# Shaping a nanobody interface with TFB5

The target is TFB5, a small fungal subunit of the general transcription and DNA repair factor IIH (TFIIH).

Target sequence: MPKAQKGALLQCDPPQMAMVRKIDRESGHAYILEEIDDRTCLVKENKVEEIKAKVKELMDAAMGMDEDDNDDKDSDLD

The binder is a nanobody, numbered sequentially along its chain rather than by an antibody scheme.

Starting sequence: QVQLVESGGGLVQPGGSLRLSCAASGSIFSGDVRGWYRQAPGKQRELVAHILSDTDAKYADSVKGRFTISRDNAKNTVYLQMNSLKPEDTAVYYCNEFLREGPDSDGLRIYRAASWGQGTQVTVSS

Backbone model:
Amino acid sequence: MPKAQKGALLQCDPPQMAMVRKIDRESGHAYILEEIDDRTCLVKENKVEEIKAKVKELMDAAMGMDEDDNDDKDSDLD
Amino acid sequence: QVQLVESGGGLVQPGGSLRLSCAASGSIFSGDVRGWYRQAPGKQRELVAHILSDTDAKYADSVKGRFTISRDNAKNTVYLQMNSLKPEDTAVYYCNEFLREGPDSDGLRIYRAASWGQGTQVTVSS
């Protein structure tokens, strides 16, 4: 019996898939077991929650950049 | 306790046809992704077909036009109709299923593997 892969199937739109692929590349391929198409991949079952957290972090960063000046280094209006 | 049982494999001549069946026992499937994978000696496991819904099936390029995945909800069974078989289709064919896990998270839809079958051998002899 060949070595069966244990994994979770992740389906999303291409923008989120690009984030998942980026996370995987930067980790040294720690997350993705198989890329199926531009909306579907198989990921390590025990990494699902980590992938969710990292995608949320990337989405929050992308959405928050326009409105978040808290970390500022120059924009002090007072 | 979900158990998947593949059947329908065997020896067939090039150009022949086989229909593989994957019967599931135990829990009722809802929203499931079901699929067929295969592994030939000395090769990596590869996707053959998925059926994501009654209207959404995906196939590997090497089998498009020759293989058809379908499901029979009354029998809780998924089929792979294989026509125009070639020697390169020789492999152990595995079925699996993935169950949807909770609501989407940041646009990510997660399905977890519930089961894999033991596999059925298909040999296309020349």

The site on TFB5 includes a strand running from A8 to Q11, neighboring strand residues I36, D37, T40 and L42, and a helical surface carrying Q16, V48, K52, V55, K56 and M59. All structures and binding changes described here come from computation, with nothing measured at the bench. Each variant is made from the best design so far, called the parent, and compared with it. Substitutions are always in the binder.

## CDR3 along the target's strand and helices

The first variant, G107→Y/L108→V/Y111→P, is predicted to weaken binding sharply, and the parent stays. No reliable bound arrangement emerges, so only the old contacts offer clues. Binder G107 merely grazes the target, while L108 nestles among target C12, Q16, K52 and V55. Binder Y111 lies against target L9 and Q11 and forms a backbone hydrogen bond with L9. Proline lacks an amide hydrogen and fits poorly in strands, so it may disrupt this pairing, though the other substitutions could also contribute.

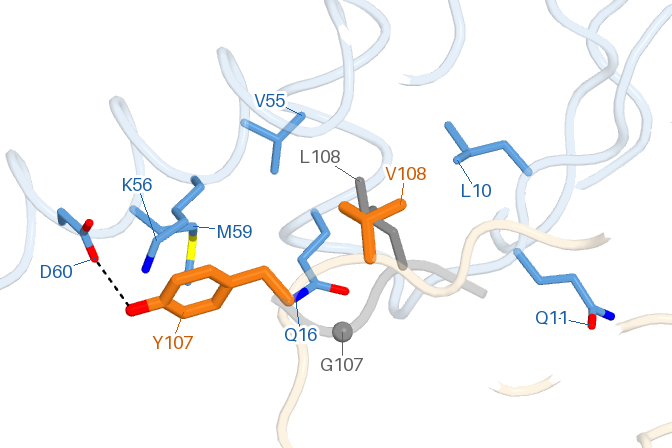
L108→V and G107→Y near target Q11, Q16, V55 and M59, with old side chains in gray, new ones in orange and target residues in blue. The close-ups each come from a single predicted structure, whose polar contacts are dashed; the text counts only contacts that most of the models share.

With D106→S/Y111→R, predicted affinity decreases steeply, and the variant is dropped. Again the model cannot place the binder with confidence. Serine shortens a side chain that rests on target K56 and M59, and arginine replaces the ring over target L9 with a flexible, charged chain. Arginine can still form backbone hydrogen bonds, so the ring itself may matter, but the two changes cannot be separated.

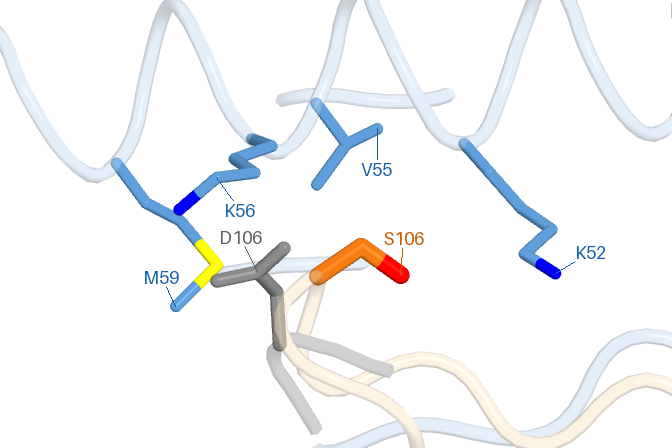
D106→S beside target K52, V55, K56 and M59.

F98→L/I110→V leaves computed binding about the same, so the parent is retained. Binder F98 touches target A8, L9 and L42, whereas leucine reaches only L9. At binder position 110, valine holds on to target V48 but loses L10. Both replacements are smaller yet still hydrophobic, which may be why the lost contacts cost so little.

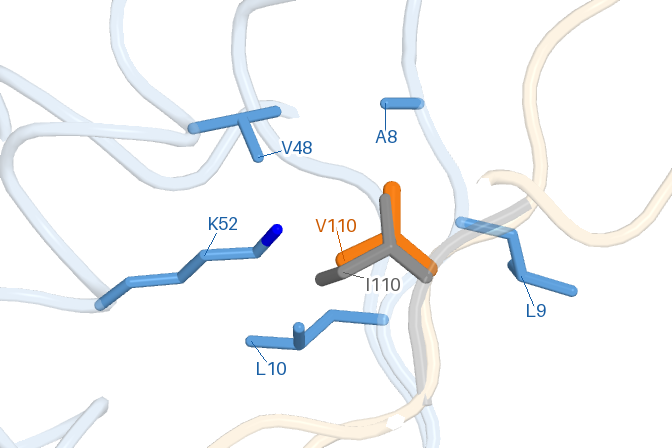
I110→V with target L10, V48 and nearby residues.

The predicted effect of F98→M/Y111→W is positive, and this variant becomes the parent. Methionine keeps target A8 and L9 but gives up L42. Tryptophan preserves the backbone bond to target L9 and the packing on L9 and Q11. Elsewhere, binder H50 now meets target L9, and binder K58 packs on target D37. A broader ring and closer seating over the strand could explain the gain, although neither substitution is tested alone.

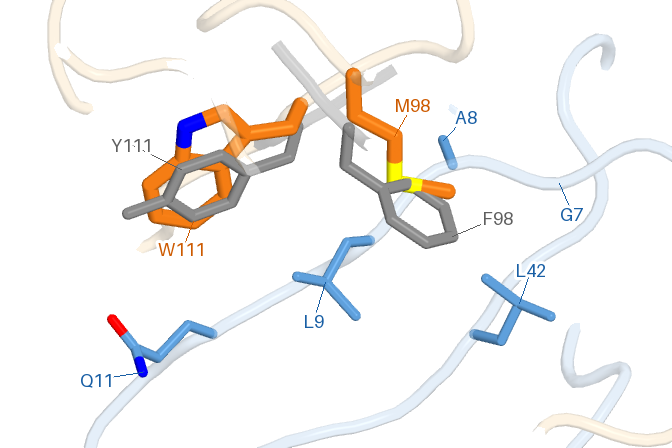
Y111→W and F98→M around target A8, L9, Q11 and L42.

E101→D/L108→I/R109→H makes no clear difference to predicted affinity and is not carried forward. Aspartate at binder position 101 remains near the like charge of target E49. Isoleucine retains target V55 and picks up L10, but leaves C12, Q16 and K52. Histidine keeps both the packing on target Q11 and the backbone bond to it, a bond that needs no particular side chain.

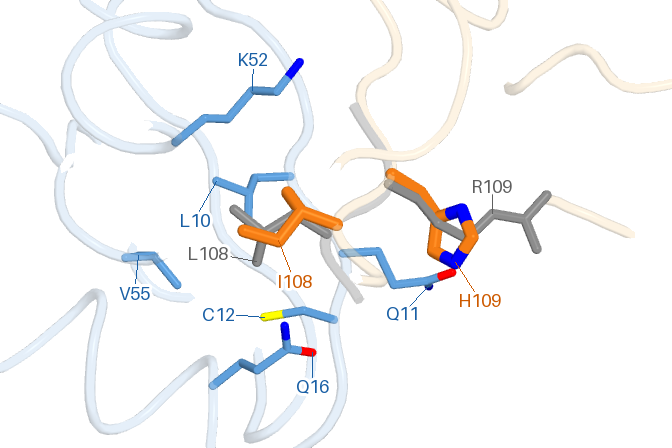
L108→I and R109→H near target L10, Q11, C12 and V55.

## CDR2 and the base of CDR3

L52→F/K58→N/W111→Y ranks higher and takes over as parent. Binder L52 only brushes target Q11, but phenylalanine spreads across both L9 and Q11. Binder position 58 trades a salt bridge with target D37 for packing on I36 and a hydrogen bond to T40, contacts that suit a short, polar amide. Position 111 returns to tyrosine, keeping its hold on target L9 while losing packing on Q11. The new CDR2 contacts are a plausible source of the improvement.

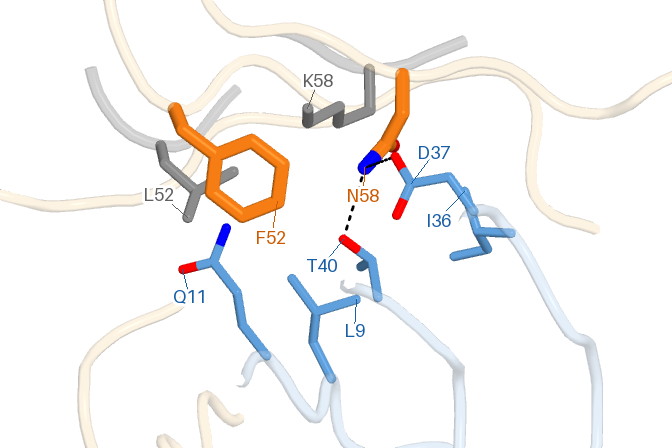
K58→N and L52→F facing target L9, Q11, I36, D37 and T40.

Computed binding goes up with M98→W/L99→K, and both substitutions are carried forward. In the parent, binder M98 now touches only target L9, while tryptophan covers Q5, A8, L9 and L42. The large indole ring appears well matched to this mostly nonpolar patch. Binder position 99 has no steady target contact before or after, so tryptophan is the likelier contributor, though an indirect effect of lysine remains possible.

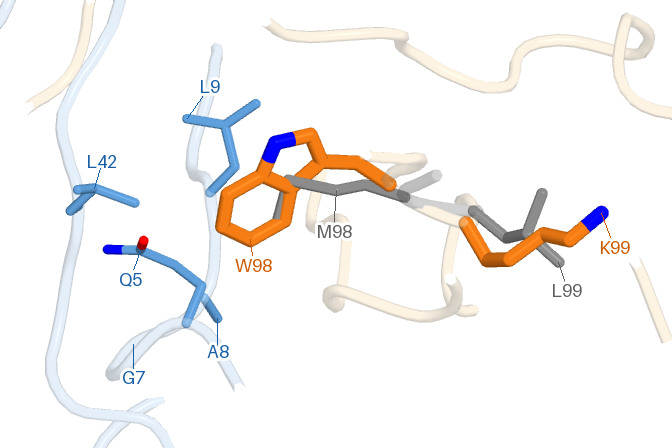
M98→W and L99→K, with target Q5, A8, L9 and L42.

## The CDR3 loop and its surroundings

G102→P/S105→V/I110→V ranks about level with the parent, which stays. Binder position 102 remains out of steady contact, V105 rests on target K52 as serine did, and V110 this time keeps both target L10 and V48. The loop's other contacts shift. Binder E101 gains a salt bridge with target K52, but binder D104 approaches the like charge of target E49, and binder D106 leaves target K56 and M59. These changes may roughly cancel.

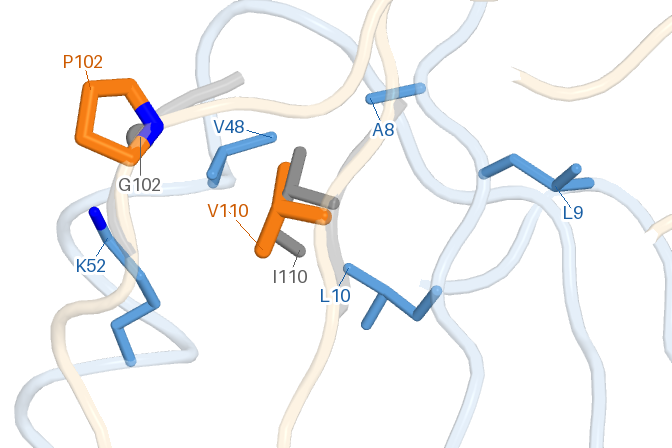
I110→V and G102→P, with target L10, V48 and K52.

For H50→L/E101→W/R109→L, the predicted effect is strongly negative, and the variant is discarded. Locally, little seems amiss. Binder L50 still packs on target L9, and W101 exchanges an unfavorable charge pairing for contact with target E45 and V48. Binder L109 keeps the backbone bond to target Q11, though an additional hydrogen bond to that residue disappears. Binder N58 also loses its bond to target T40, and binder W98 and W116 come away from target Q5. These scattered losses suggest altered seating but do not identify which substitution is responsible.

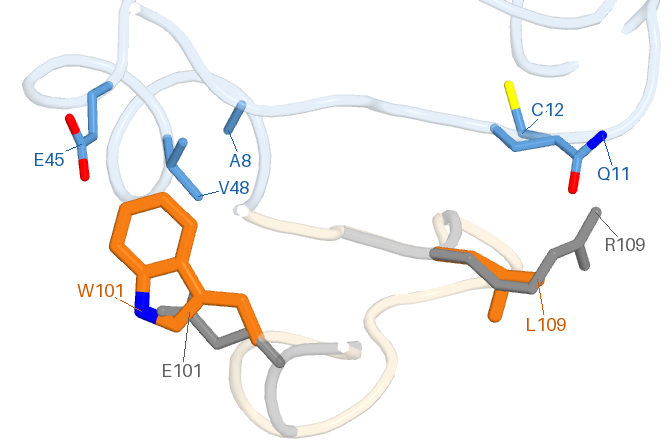
R109→L and E101→W near target Q11, E45 and V48.

T55→G/E101→D/A113→I is predicted to strengthen binding, making it the new parent. None of the new residues has a steady target contact. The shorter D101 is no longer close to target E49, which may ease repulsion, although the same substitution earlier brought neither that relief nor a gain. Elsewhere, binder V33 packs on target L9 and binder Y111 gains a hydrogen bond to target Q11. The benefit may be indirect, and the contacts do not settle its origin.

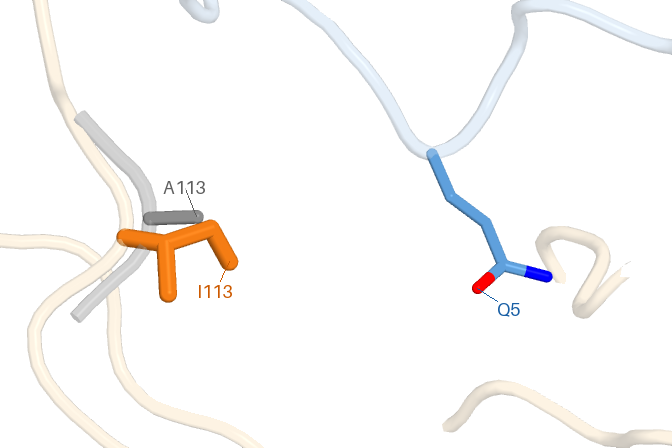
A113→I beside target Q5.

## The CDR3 tip and the helical surface

Predicted affinity decreases with N58→T/D106→E/R109→Y, so the parent stands. Threonine keeps target I36 but loses the hydrogen bond to T40. Binder D106 rests on target K56 and M59, whereas glutamate only skims Q16 and M59, despite carrying the same charge. Binder Y109 preserves the contacts with target Q11, which points toward positions 58 and 106 as the likelier causes.

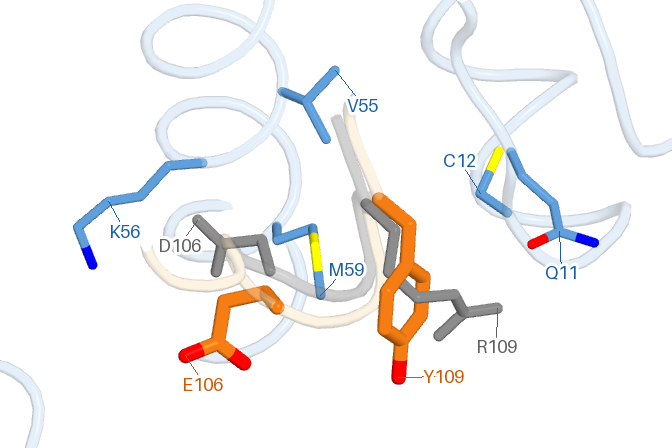
D106→E and R109→Y near target Q11, K56 and M59.

S105→Q/L108→N also ranks lower and is set aside. Glutamine makes only glancing contact with target K52, where serine packed. Asparagine keeps target C12 and forms a hydrogen bond to Q16, but abandons K52 and V55. A new polar bond may be poor compensation for leucine's fit against valine and the hydrocarbon part of lysine. The bond between binder N58 and target T40 is lost as well.

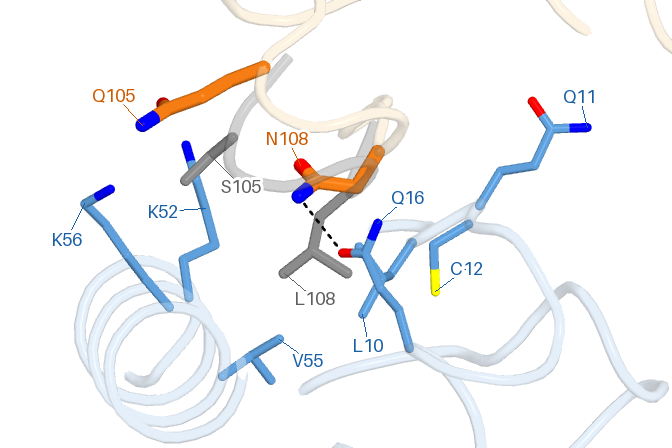
L108→N and S105→Q among target C12, Q16, K52 and V55.

N58→T/W98→Y/D106→G is predicted to weaken binding, leaving the parent in place. Threonine again fails to bond to target T40. Tyrosine retains target L9 but does not reach A8 or L42 as tryptophan does. Glycine, with no side chain, loses the packing on target K56 and M59. Each substitution removes something, so the cost may be shared.

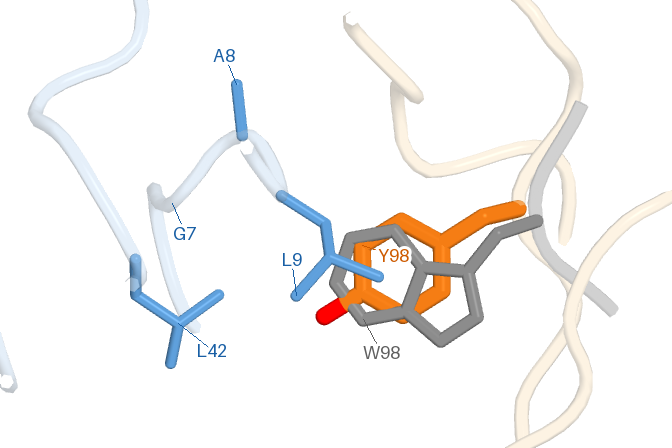
W98→Y over target A8, L9 and L42.

## The strand face around target L9 and Q11

Computed binding goes down markedly with F52→V/D56→E, and the parent is kept. Valine cannot span target L9 and Q11 as phenylalanine does, and hardly reaches Q11. Binder E56 gains only a faint contact with target R39. Binder N58 loses target I36 and T40, and binder Y111 loses its bond to target Q11, while new contacts appear near the target's N terminus. The ring at binder position 52 may therefore help position its neighbors.

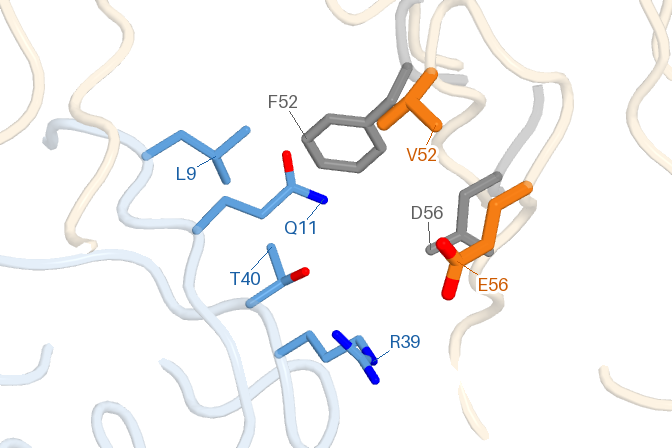
F52→V and D56→E near target L9, Q11, R39 and T40.

Y111→S/R112→P ranks far lower and is not adopted. No trustworthy complex is predicted. Serine removes the ring that covers target L9 and bonds to Q11. Binder R112 has only marginal contacts, but proline there constrains the backbone right beside the strand pairing. Every nonaromatic replacement at binder position 111 has come with an uncertain binding mode, though always alongside other changes.

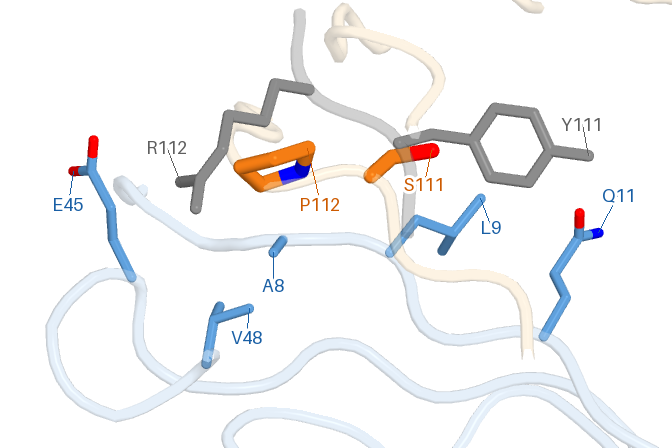
Y111→S and R112→P with target A8, L9, Q11, E45 and V48.

F52→L/N58→W brings a large decrease in predicted affinity, so the parent remains. Leucine, like valine, loses target L9 and only grazes Q11. Tryptophan packs on target I36 and hydrogen bonds to its backbone, but gives up T40. This result again suggests that a smaller aliphatic side chain cannot stand in for binder F52, though the bulk of tryptophan may add to the penalty.

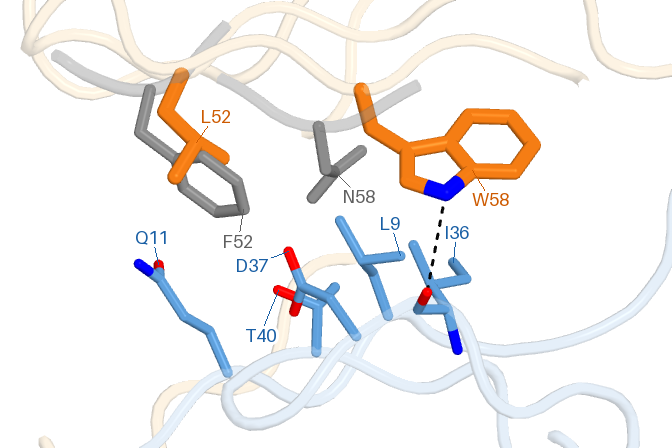
N58→W and F52→L facing target L9, Q11, I36 and T40.

V33→D/R112→K is predicted to weaken binding greatly and is rejected. Lysine gains packing and a salt bridge with target E45, which arginine scarcely touched. Aspartate, however, loses valine's packing on target L9, and binder N58 loses its bond to target T40. Placing a charge beside this hydrophobic cluster probably costs more than the salt bridge returns.

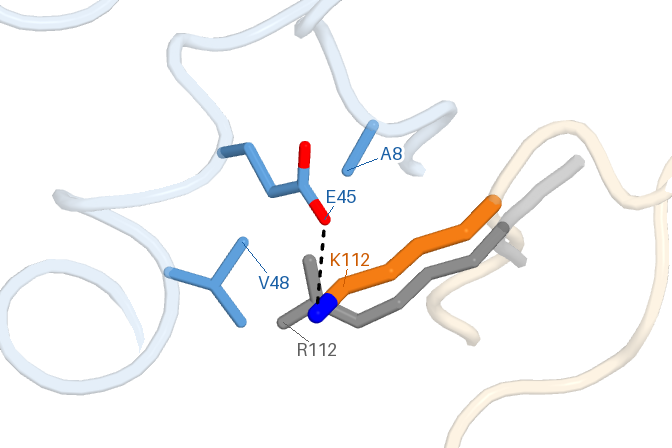
R112→K near target A8, E45 and V48.

With R109→T/R112→L, computed binding is essentially unchanged, and the parent is retained. Threonine loses the packing on target Q11 but keeps the backbone bond, while leucine settles against target A8 and E45. Either these changes offset each other or neither side chain contributes much.

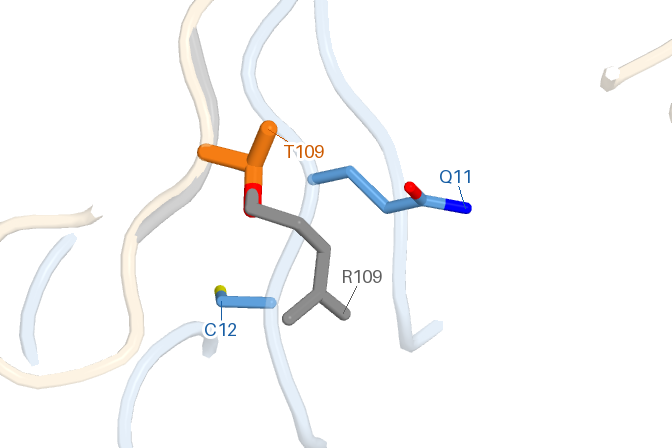
R109→T beside target Q11 and C12.

## The resulting interface

The best design overall carries L52→F/T55→G/K58→N/F98→W/L99→K/E101→D/A113→I. It ranks far higher than the starting nanobody, and its interface is predicted with confidence.

Final sequence: QVQLVESGGGLVQPGGSLRLSCAASGSIFSGDVRGWYRQAPGKQRELVAHIFSDGDANYADSVKGRFTISRDNAKNTVYLQMNSLKPEDTAVYYCNEWKRDGPDSDGLRIYRIASWGQGTQVTVSS

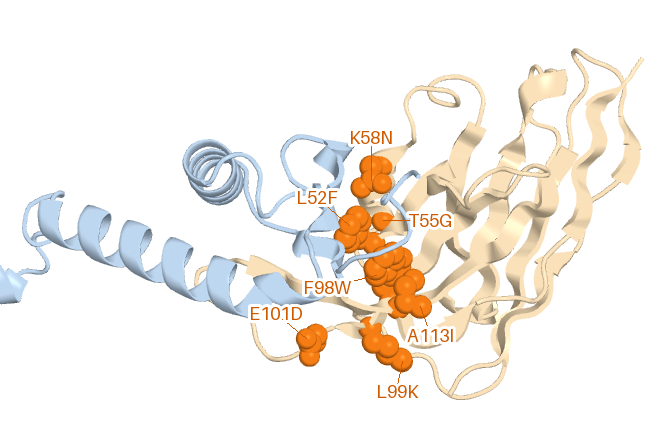
The whole final complex, with the target in pale blue, the binder in pale orange and the side chains that differ from the start as orange spheres.

## What TFB5 asks of a binder

The predictions favor a binder that pairs with the target's strand and surrounds its L9. Binder positions 109 and 111 supply backbone hydrogen bonds to target Q11 and L9. Position 109 accepts several side chains, while 111 appears to need an aromatic ring, either tyrosine or tryptophan. Binder V33, H50, F52 and W98 complete the cover over target L9, with phenylalanine preferred at 52 and tryptophan at 98 also reaching target A8 and L42.

At one edge, the models favor asparagine at binder position 58, packing on target I36 alongside binder L47 and bonding to target T40. On the helical side, they favor leucine or isoleucine at binder position 108 against target V55, isoleucine or valine at 110 against target V48, and aspartate at 106 near target K56 and M59.

Because the substitutions come in groups, individual preferences remain inferences. The predictions argue against proline at binder positions 111 and 112, a smaller side chain at 52, a charge at 33 and a polar residue at 108. A new salt bridge or hydrogen bond is not expected to make up for lost hydrophobic packing around target L9 or V55.